Client: My target is a Gfo/Idh/MocA-like oxidoreductase N-terminal domain-containing protein from Panacibacter: MDKYKNVGLIECRDHGPVLQMSETSKLNGYNIKKVYLNNNISEKEVKDQYPQAEIVNDTRSIINDALIDLVIVSSPHDADMDIVGEVLEAGKYVRVI

The starting binder is a nanobody: EVQLVESGGGLVQAGGSLRLSCAASGSTIEDSDLRWYRQAPGKQRELVASIFYNGQIVYVDSVKGRFTISRDNAENTLYLQMNSLKPEDTAVYYCWDRNPSNGGKPYWGQGTQVTVSS

Here is the predicted structure of the unmutated complex.
């Protein structure tokens, strides 16, 4: 069960907190390596929840990272679903929350 | 002109099943990206499931294992089979179609109401 996979988080929510603690219980056992924020969500909040994660400013830094096996796309809007398509084309697993 | 007409919504008890249909005209869905969205009262519209033009399928976590998206290219119709329905699945469900042959513009259906009672 508790096998870690290198995971990228793409947070698409326009405002409010990054992926909440209750949703993160579903992520136990994952190693969140990179986080992309689609808006002005506080970087401090991200570091509080994912202190070892690198915050990136371009989704390609996650999609093209050969060490990332799974990408979590949180709260995607219509246009953000193109990102999901890109993740799949890159041969990675995707979870949409 | 692309037109998308949803049907199959209704009232169902929790644990029940419904099959939604989206009949498309003016777009050949075999070549399309296709999606189901839903919107509950007071909430933002959210993705439910997607078929990409290359046949790859994605579900949001909350419906994975319960809902199945599919298409019938001969009937030019998109489907959503919804099993093990829960009250939180109550929403207006919309189909969505994007096809390169119509300039890559997305088109929306008018929506069909799904109500799941406890």
């Amino acid at each position: 069960m508790d096998k870690y996979k290198n995971v990228g988080l793409i947070e698409c929510r326009d405002h409010g907190p990054v992926l909440q603690m209750s949703e993160t219980s579903k992520l136990n056992g994952y190693n969140i390596k990179k986080v992309y924020l689609n808006n002005n969500i506080s970087e401090k909040e991200v570091k509080d929840q994912y202190p070892q994660a690198e915050i990136v400013n371009d989704t390609r830094s996650i999609i093209n990272d050969a060490l990332i096996d799974l990408v979590i796309v949180s709260s995607p809007h219509d246009a953000d679903m193109d990102i999901v398509g890109e993740v799949l084309e890159a041969g990675k697993y995707v979870r949409v929350i | 002109e692309v037109q998308l007409v949803e049907s199959g919504g209704g009232l169902v008890q929790a644990g029940g099943s419904l099959r939604l249909s989206c009949a498309a005209s003016g777009s050949t869905i075999e070549d399309s990206d296709l999606r189901w969205y839903r919107q509950a009262p007071g909430k933002q519209r959210e993705l439910v499931a997607s078929i990409f033009y290359n046949g790859q399928i994605v579900y949001v976590d909350s419906v994975k294992g319960r809902f199945t998206i599919s298409r019938d290219n001969a009937e030019n119709t998109l489907y959503l089979q919804m099993n093990s329905l829960k009250p939180e699945d109550t929403a207006v469900y919309y189909c969505w179609d994007r096809n390169p042959s119509n300039g890559g513009k997305p088109y929306w259906g008018q929506g069909t109401q799904v109500t799941v009672s406890s």

Which part of the target are we discussing?

Consultant: The site includes the target's helical residues D78, A79, M81, D82, V84, G85, L88 and E89, strand residues V94, R95, V96 and I97, and loop residues D14, H15 and H77. Numbering is sequential along each chain, with no antibody scheme. All the structures and outcomes here come from computation, not measurement.

Client: How do you rate F52Y in the binder's CDR2: does it help, hurt or make no difference?

Consultant: It is predicted to hurt, compared with the starting design. Tyrosine adds a hydroxyl to the ring, but neither version has a reliable placement on the target, so contacts cannot explain the result.

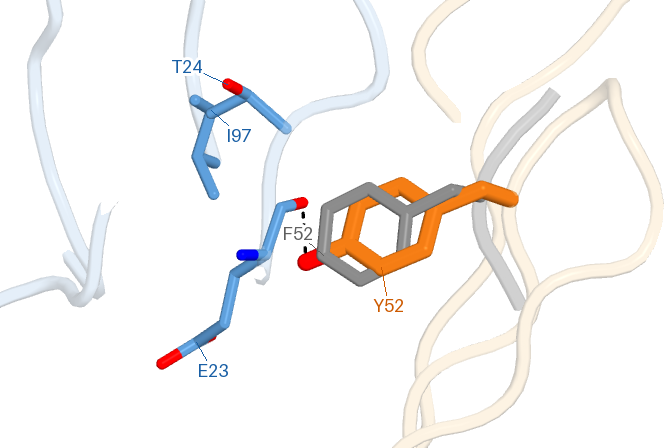
F52Y is shown near target E23, T24 and I97, with the old side chain gray, the new one orange and target residues blue. Dashes in these pictures mark polar contacts in a single prediction; the description keeps to bonds found in a majority of the models.

Client: Is a mutant combining F52Y with Q56N, also in CDR2, likely to gain or lose affinity?

Consultant: It is expected to lose affinity. Q56N shortens an amide side chain by one carbon. The binding geometry remains uncertain, and neither substitution is kept.

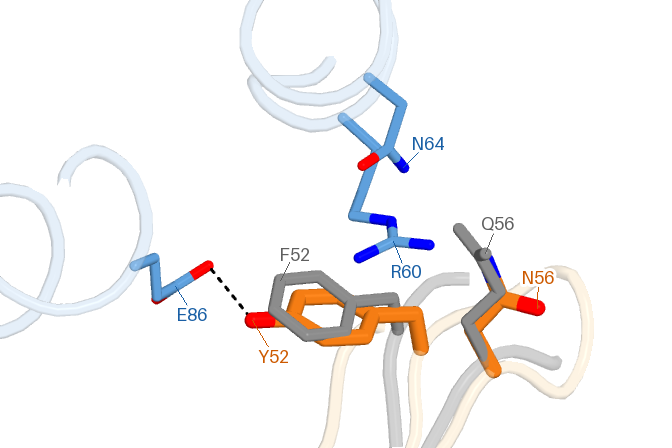
F52Y and Q56N are shown with target R60, N64 and E86.

Client: Which binds more strongly, the starting design or the CDR2 mutant with F52K and Y59N?

Consultant: The starting design, by prediction. Two aromatic rings give way to a charged side chain and a small polar one. There is no dependable pose to interpret, and their effects cannot be separated.

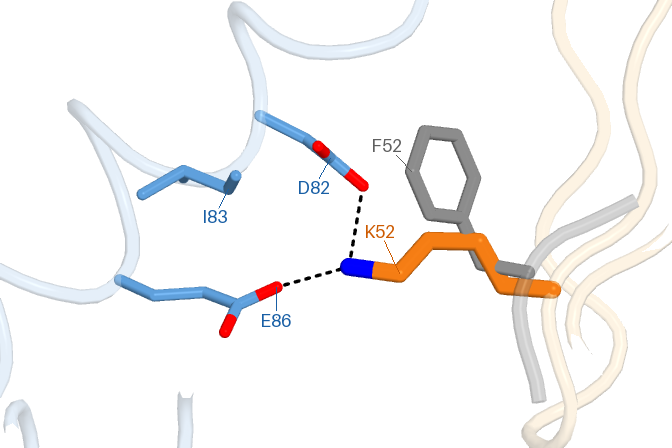
F52K is shown with target D82, I83 and E86.

Client: How do you rate E30R in CDR1?

Consultant: Neutral in the predictions, so it is not kept. The substitution reverses a charge, but the new arginine finds no lasting partner on the target, which may be why it matters so little.

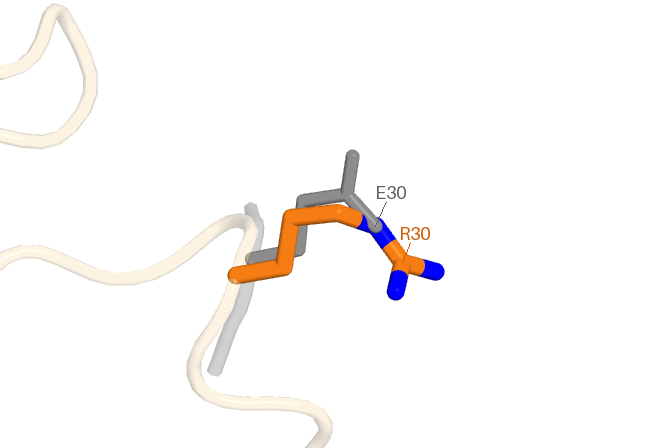
E30R is shown, with no target residue close enough to draw.

Client: Would R35Q in CDR1, together with F52W, gain or lose affinity?

Consultant: A loss is predicted. The binder gives up a positive charge and takes on a larger ring, but this mutant cannot be placed with confidence either, leaving the cause open.

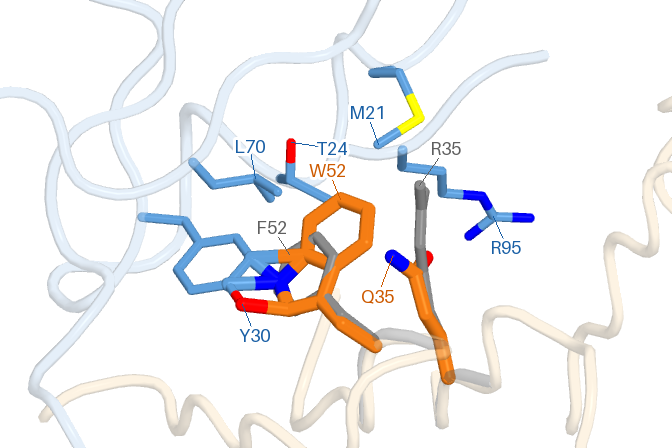
R35Q and F52W are shown with target M21, T24, Y30, L70 and R95.

Client: How does R98K in CDR3 rank against the starting design?

Consultant: The starting design is expected to bind more strongly. Lysine keeps the charge but lacks arginine's broad hydrogen-bonding group. Without a trustworthy pose, I cannot tie that to any contact.

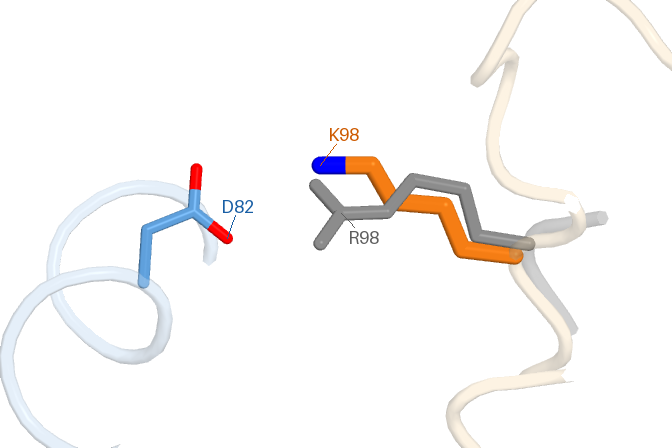
R98K is shown with target D82.

Client: Does Y53P in CDR2, paired with R98F, help or hurt?

Consultant: It is predicted to hurt, so the starting design stays. Proline restricts the backbone, and phenylalanine replaces a charge with a hydrophobic ring. The pose is again unresolved, and either substitution could be responsible.

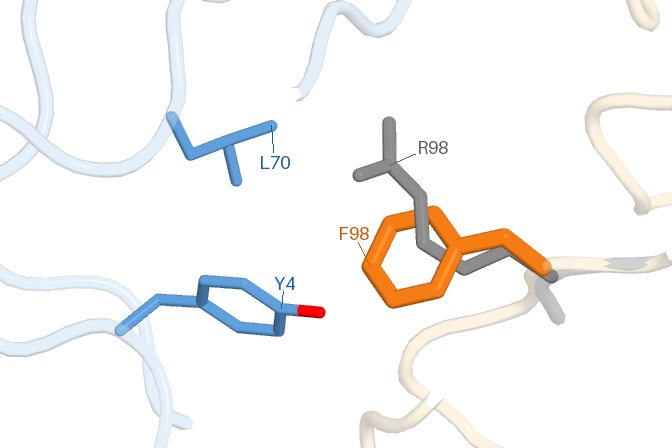
R98F is shown with target Y4 and L70.

Client: Is W96A, at the base of CDR3, likely to gain or lose affinity?

Consultant: It is predicted to gain a great deal, and becomes the best design so far. The binder now adopts a definite pose, although its A96 makes no steady contact with the target. That suggests an indirect effect: the bulky tryptophan may obstruct the approach or hold neighboring side chains in an unhelpful arrangement. W96A is carried forward.

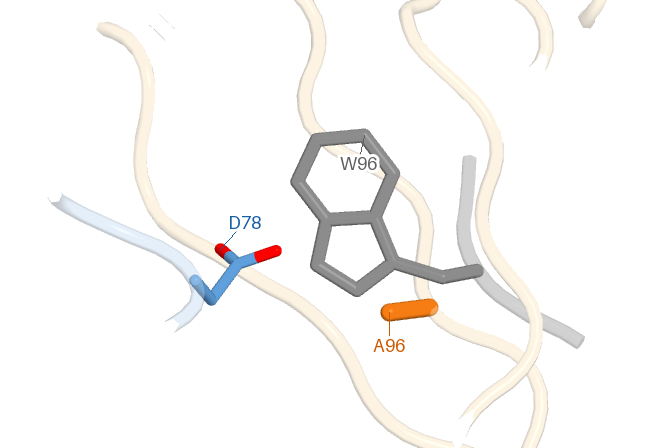
W96A is shown with target D78.

Client: If Y53R is added, which ranks higher, the mutant or the best design so far?

Consultant: The mutant appears stronger in the predictions, so Y53R joins W96A. The binder's Y53 only grazes target E89, and R53 has no persistent contact. Binder V58 also loses its packing against target L88 and V96, so the contacts do not explain the gain. A positive charge may suit this acidic site at longer range, but that is an inference.

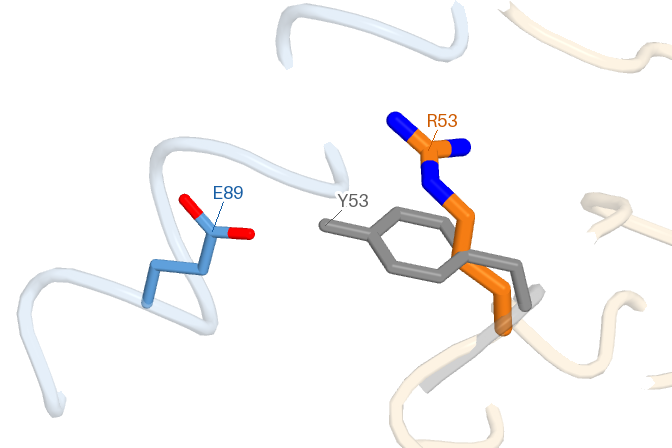
Y53R is shown with target E89.

Client: How do you rate V58S in CDR2?

Consultant: It is predicted to hurt badly and is dropped. Binder V58 rests against target V84 and V94, spanning helix and strand, whereas the serine mutant has no reliable pose. A small polar side chain probably cannot cover that hydrophobic patch as valine does.

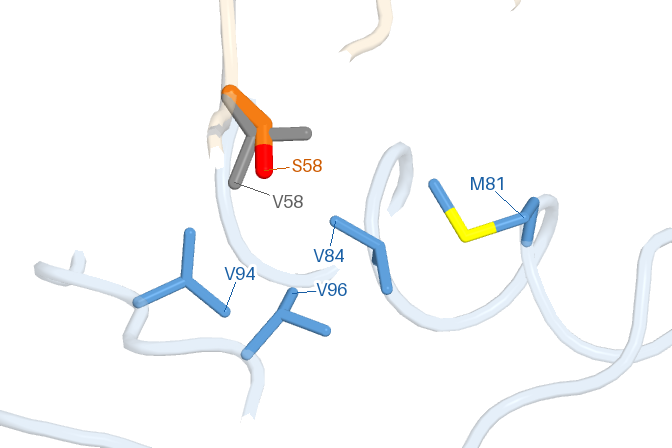
V58S is shown with target M81, V84, V94 and V96.

Client: Should I expect F52E to gain or lose affinity?

Consultant: Expect a large loss. Binder F52 lies across target V84, G85 and L88, and glutamate retains only the L88 contact. Glycine leaves room for a ring to lie close to the helix, a nonpolar setting that probably suits a carboxylate poorly.

The pose also shifts. Binder R35 loses its salt bridge to target D78, and binder Y37 its hydrogen bond to the same residue. They turn to target M81, R35 bonding to its backbone and Y37 packing against it. Binder Q44 meets target H77, and binder D33 moves away from the like charge of target D82, but these changes apparently do not compensate. The phenylalanine stays.

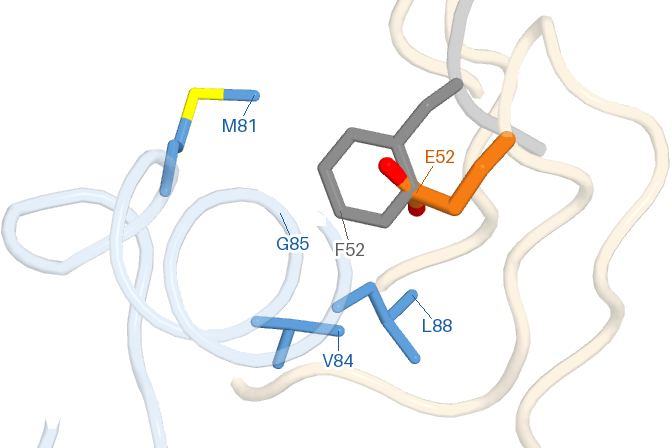
F52E is shown with target M81, V84, G85 and L88.

Client: Which is stronger, the best design so far or a mutant adding only Q56N?

Consultant: Neither; their predicted binding looks equivalent, so the substitution is not adopted here. Both amides pack against target L88. Binder F52 gains contact with target M81 and binder N54 forms a hydrogen bond to target E89, while binder V60 loses contact with target I97. Those changes may roughly cancel.

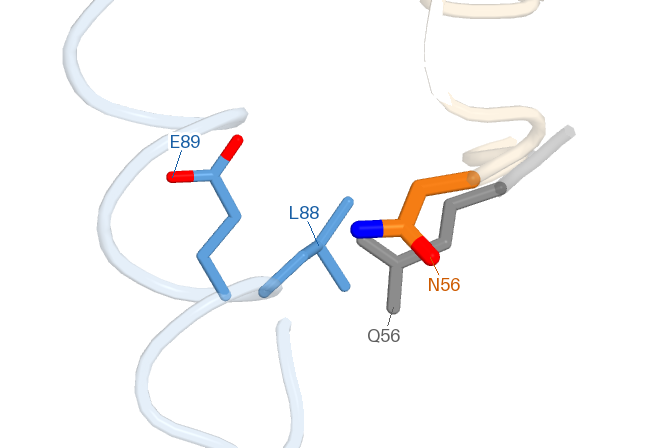
Q56N is shown with target L88 and E89.

Client: Does S50H in CDR2, combined with R98E, help or hurt?

Consultant: It hurts greatly in the predictions, and both are discarded. Binder S50 just brushes target M81, and binder R98 lightly touches target D78 and A79; the mutant has no dependable placement. Histidine might crowd the helix, and glutamate might be repelled by target D78, but neither substitution is tested alone.

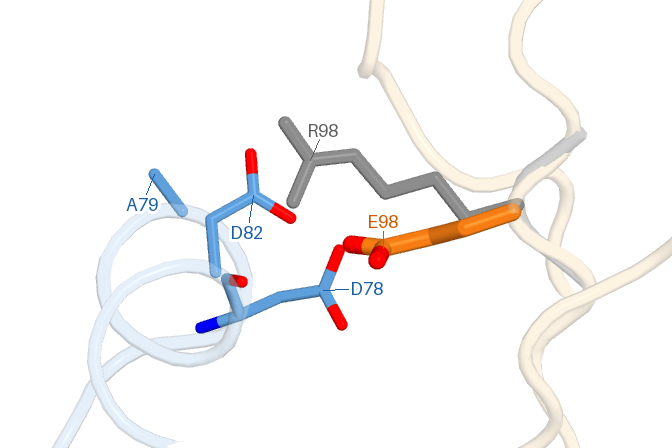
R98E is shown with target D78, A79 and D82.

Client: Is V58F with R98K likely to gain or lose affinity?

Consultant: It is expected to lose a lot, so the design stays as it is. Binder V58's packing on target V84 and V94, and binder R98's light touch on target D78 and A79, give way to an uncertain pose. Phenylalanine may be too large for the valine's space. However, R98K is also unfavorable in the starting design, so I cannot blame the ring alone.

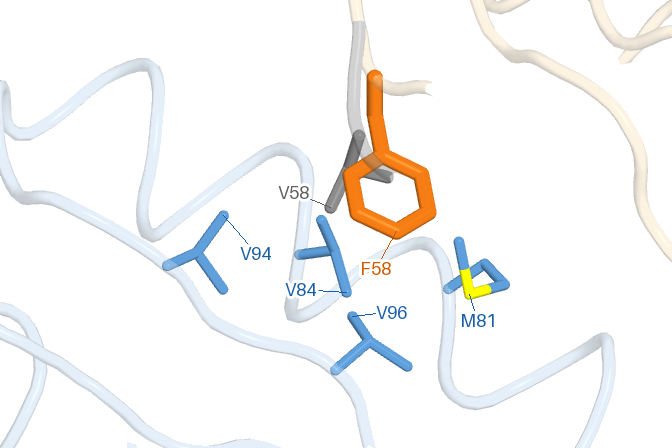
V58F is shown with target M81, V84, V94 and V96.

Client: How does Q56F rank against the best design so far?

Consultant: The best design so far is predicted to bind much more strongly. Binder Q56 sits against target L88, and with phenylalanine the binder no longer settles convincingly. A neighboring leucine might seem to invite a hydrophobic ring, but glutamine and asparagine both fit here, suggesting that the position needs something slimmer or more polar.

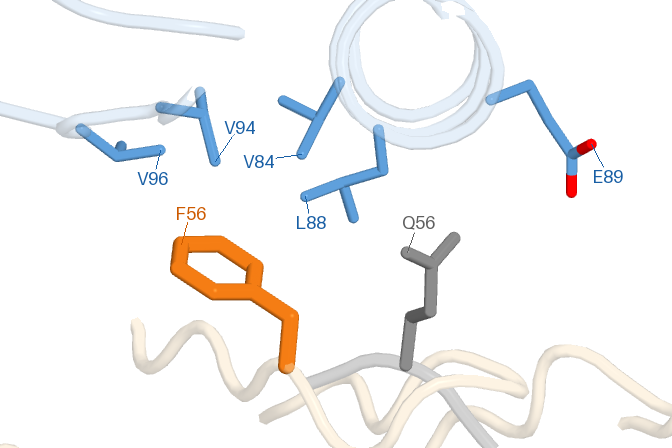
Q56F is shown with target V84, L88, E89, V94 and V96.

Client: How do you rate L34V in CDR1 together with Q56N?

Consultant: The pair is predicted to help, and both are carried forward. Binder position 34 has no steady target contact as either leucine or valine, and binder N56 keeps the packing on target L88. As with Q56N alone, binder F52 gains target M81 and binder N54 bonds to target E89, but this time binder V60 keeps its contact with target I97.

Since Q56N alone is neutral on the same background, L34V appears to make the difference, by itself or in cooperation with it. The smaller side chain may adjust the nanobody's internal packing.

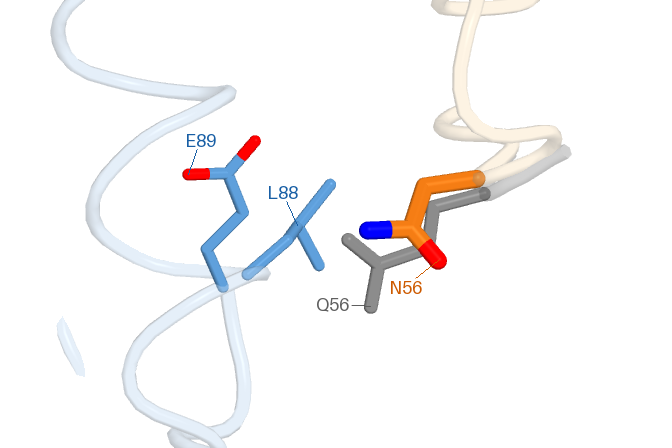
Q56N is shown with target L88 and E89.

Client: Would N102L in CDR3 gain or lose affinity?

Consultant: Likely neither; predicted affinity holds, and the substitution is not kept. Neither asparagine nor leucine engages the target consistently, so the added hydrophobic surface seems to have nothing to pack against.

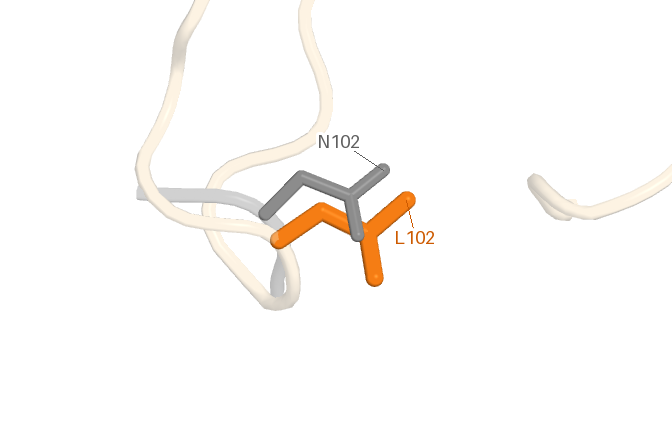
N102L is shown, with no target residue near enough to draw.

Client: Which binds more strongly, the R98N mutant or the best design so far?

Consultant: They look equivalent in the predictions, so arginine stays. In this design binder R98 packs against target D78 and forms a salt bridge with it. Asparagine offers a hydrogen bond instead, while binder Q44 loses its hydrogen bond to target D14. A neutral donor may suffice because binder R35 still pairs with that aspartate.

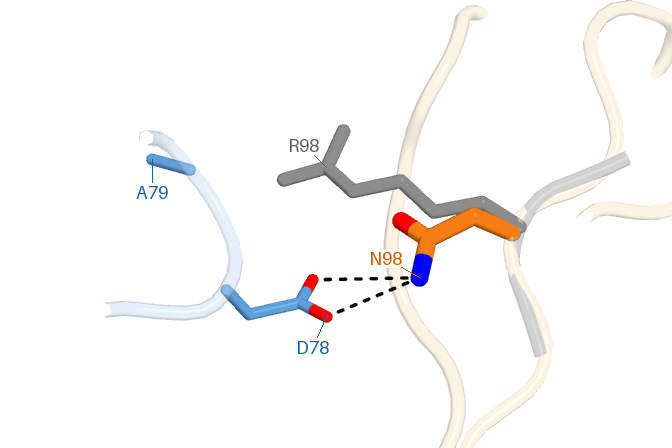
R98N is shown with target D78 and A79.

Client: Which design is best overall?

Consultant: The one carrying L34V, Y53R, Q56N and W96A. It is predicted to bind far better than the start, with a confidently modelled interface. Its sequence is: EVQLVESGGGLVQAGGSLRLSCAASGSTIEDSDVRWYRQAPGKQRELVASIFRNGNIVYVDSVKGRFTISRDNAENTLYLQMNSLKPEDTAVYYCADRNPSNGGKPYWGQGTQVTVSS

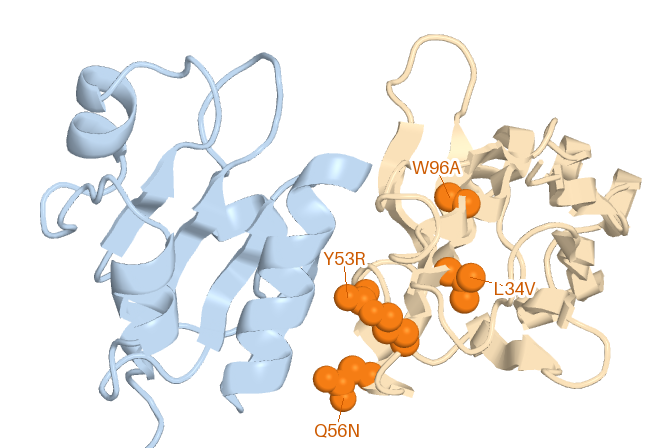
The whole final complex is shown with the target pale blue, the binder pale orange and the side chains that differ from the start as orange spheres.

Client: What does this target want from a binder?

Consultant: The predictions favor a hydrophobic center with polar partners around it. Binder F52 covers target M81, V84, G85 and L88, and binder V58 adds compact packing on target V84. The framework contributes too: binder L47 meets target M81 and V96, and binder V60 meets target V96 and I97.

Around that center, target D78 takes salt bridges from binder R35 and R98, a hydrogen bond from binder Y37 and packing from binder W108. Asparagine also appears adequate at binder position 98. Binder N54 and Q44 form hydrogen bonds to target E89 and D14, respectively, while binder D61 pairs with target R95 and bonds backbone to backbone with target V96. Many of these roles rest on the modelled structure alone.

On the binder, the predictions favor an amide at 56 and, away from steady contact, alanine over tryptophan at 96, arginine at 53, and valine at 34 alongside N56. They argue against glutamate at 52, serine at 58 and phenylalanine at 56. With less certainty, because the substitutions come in pairs, they also discourage extra bulk at 50 or 58 and a negative charge at 98.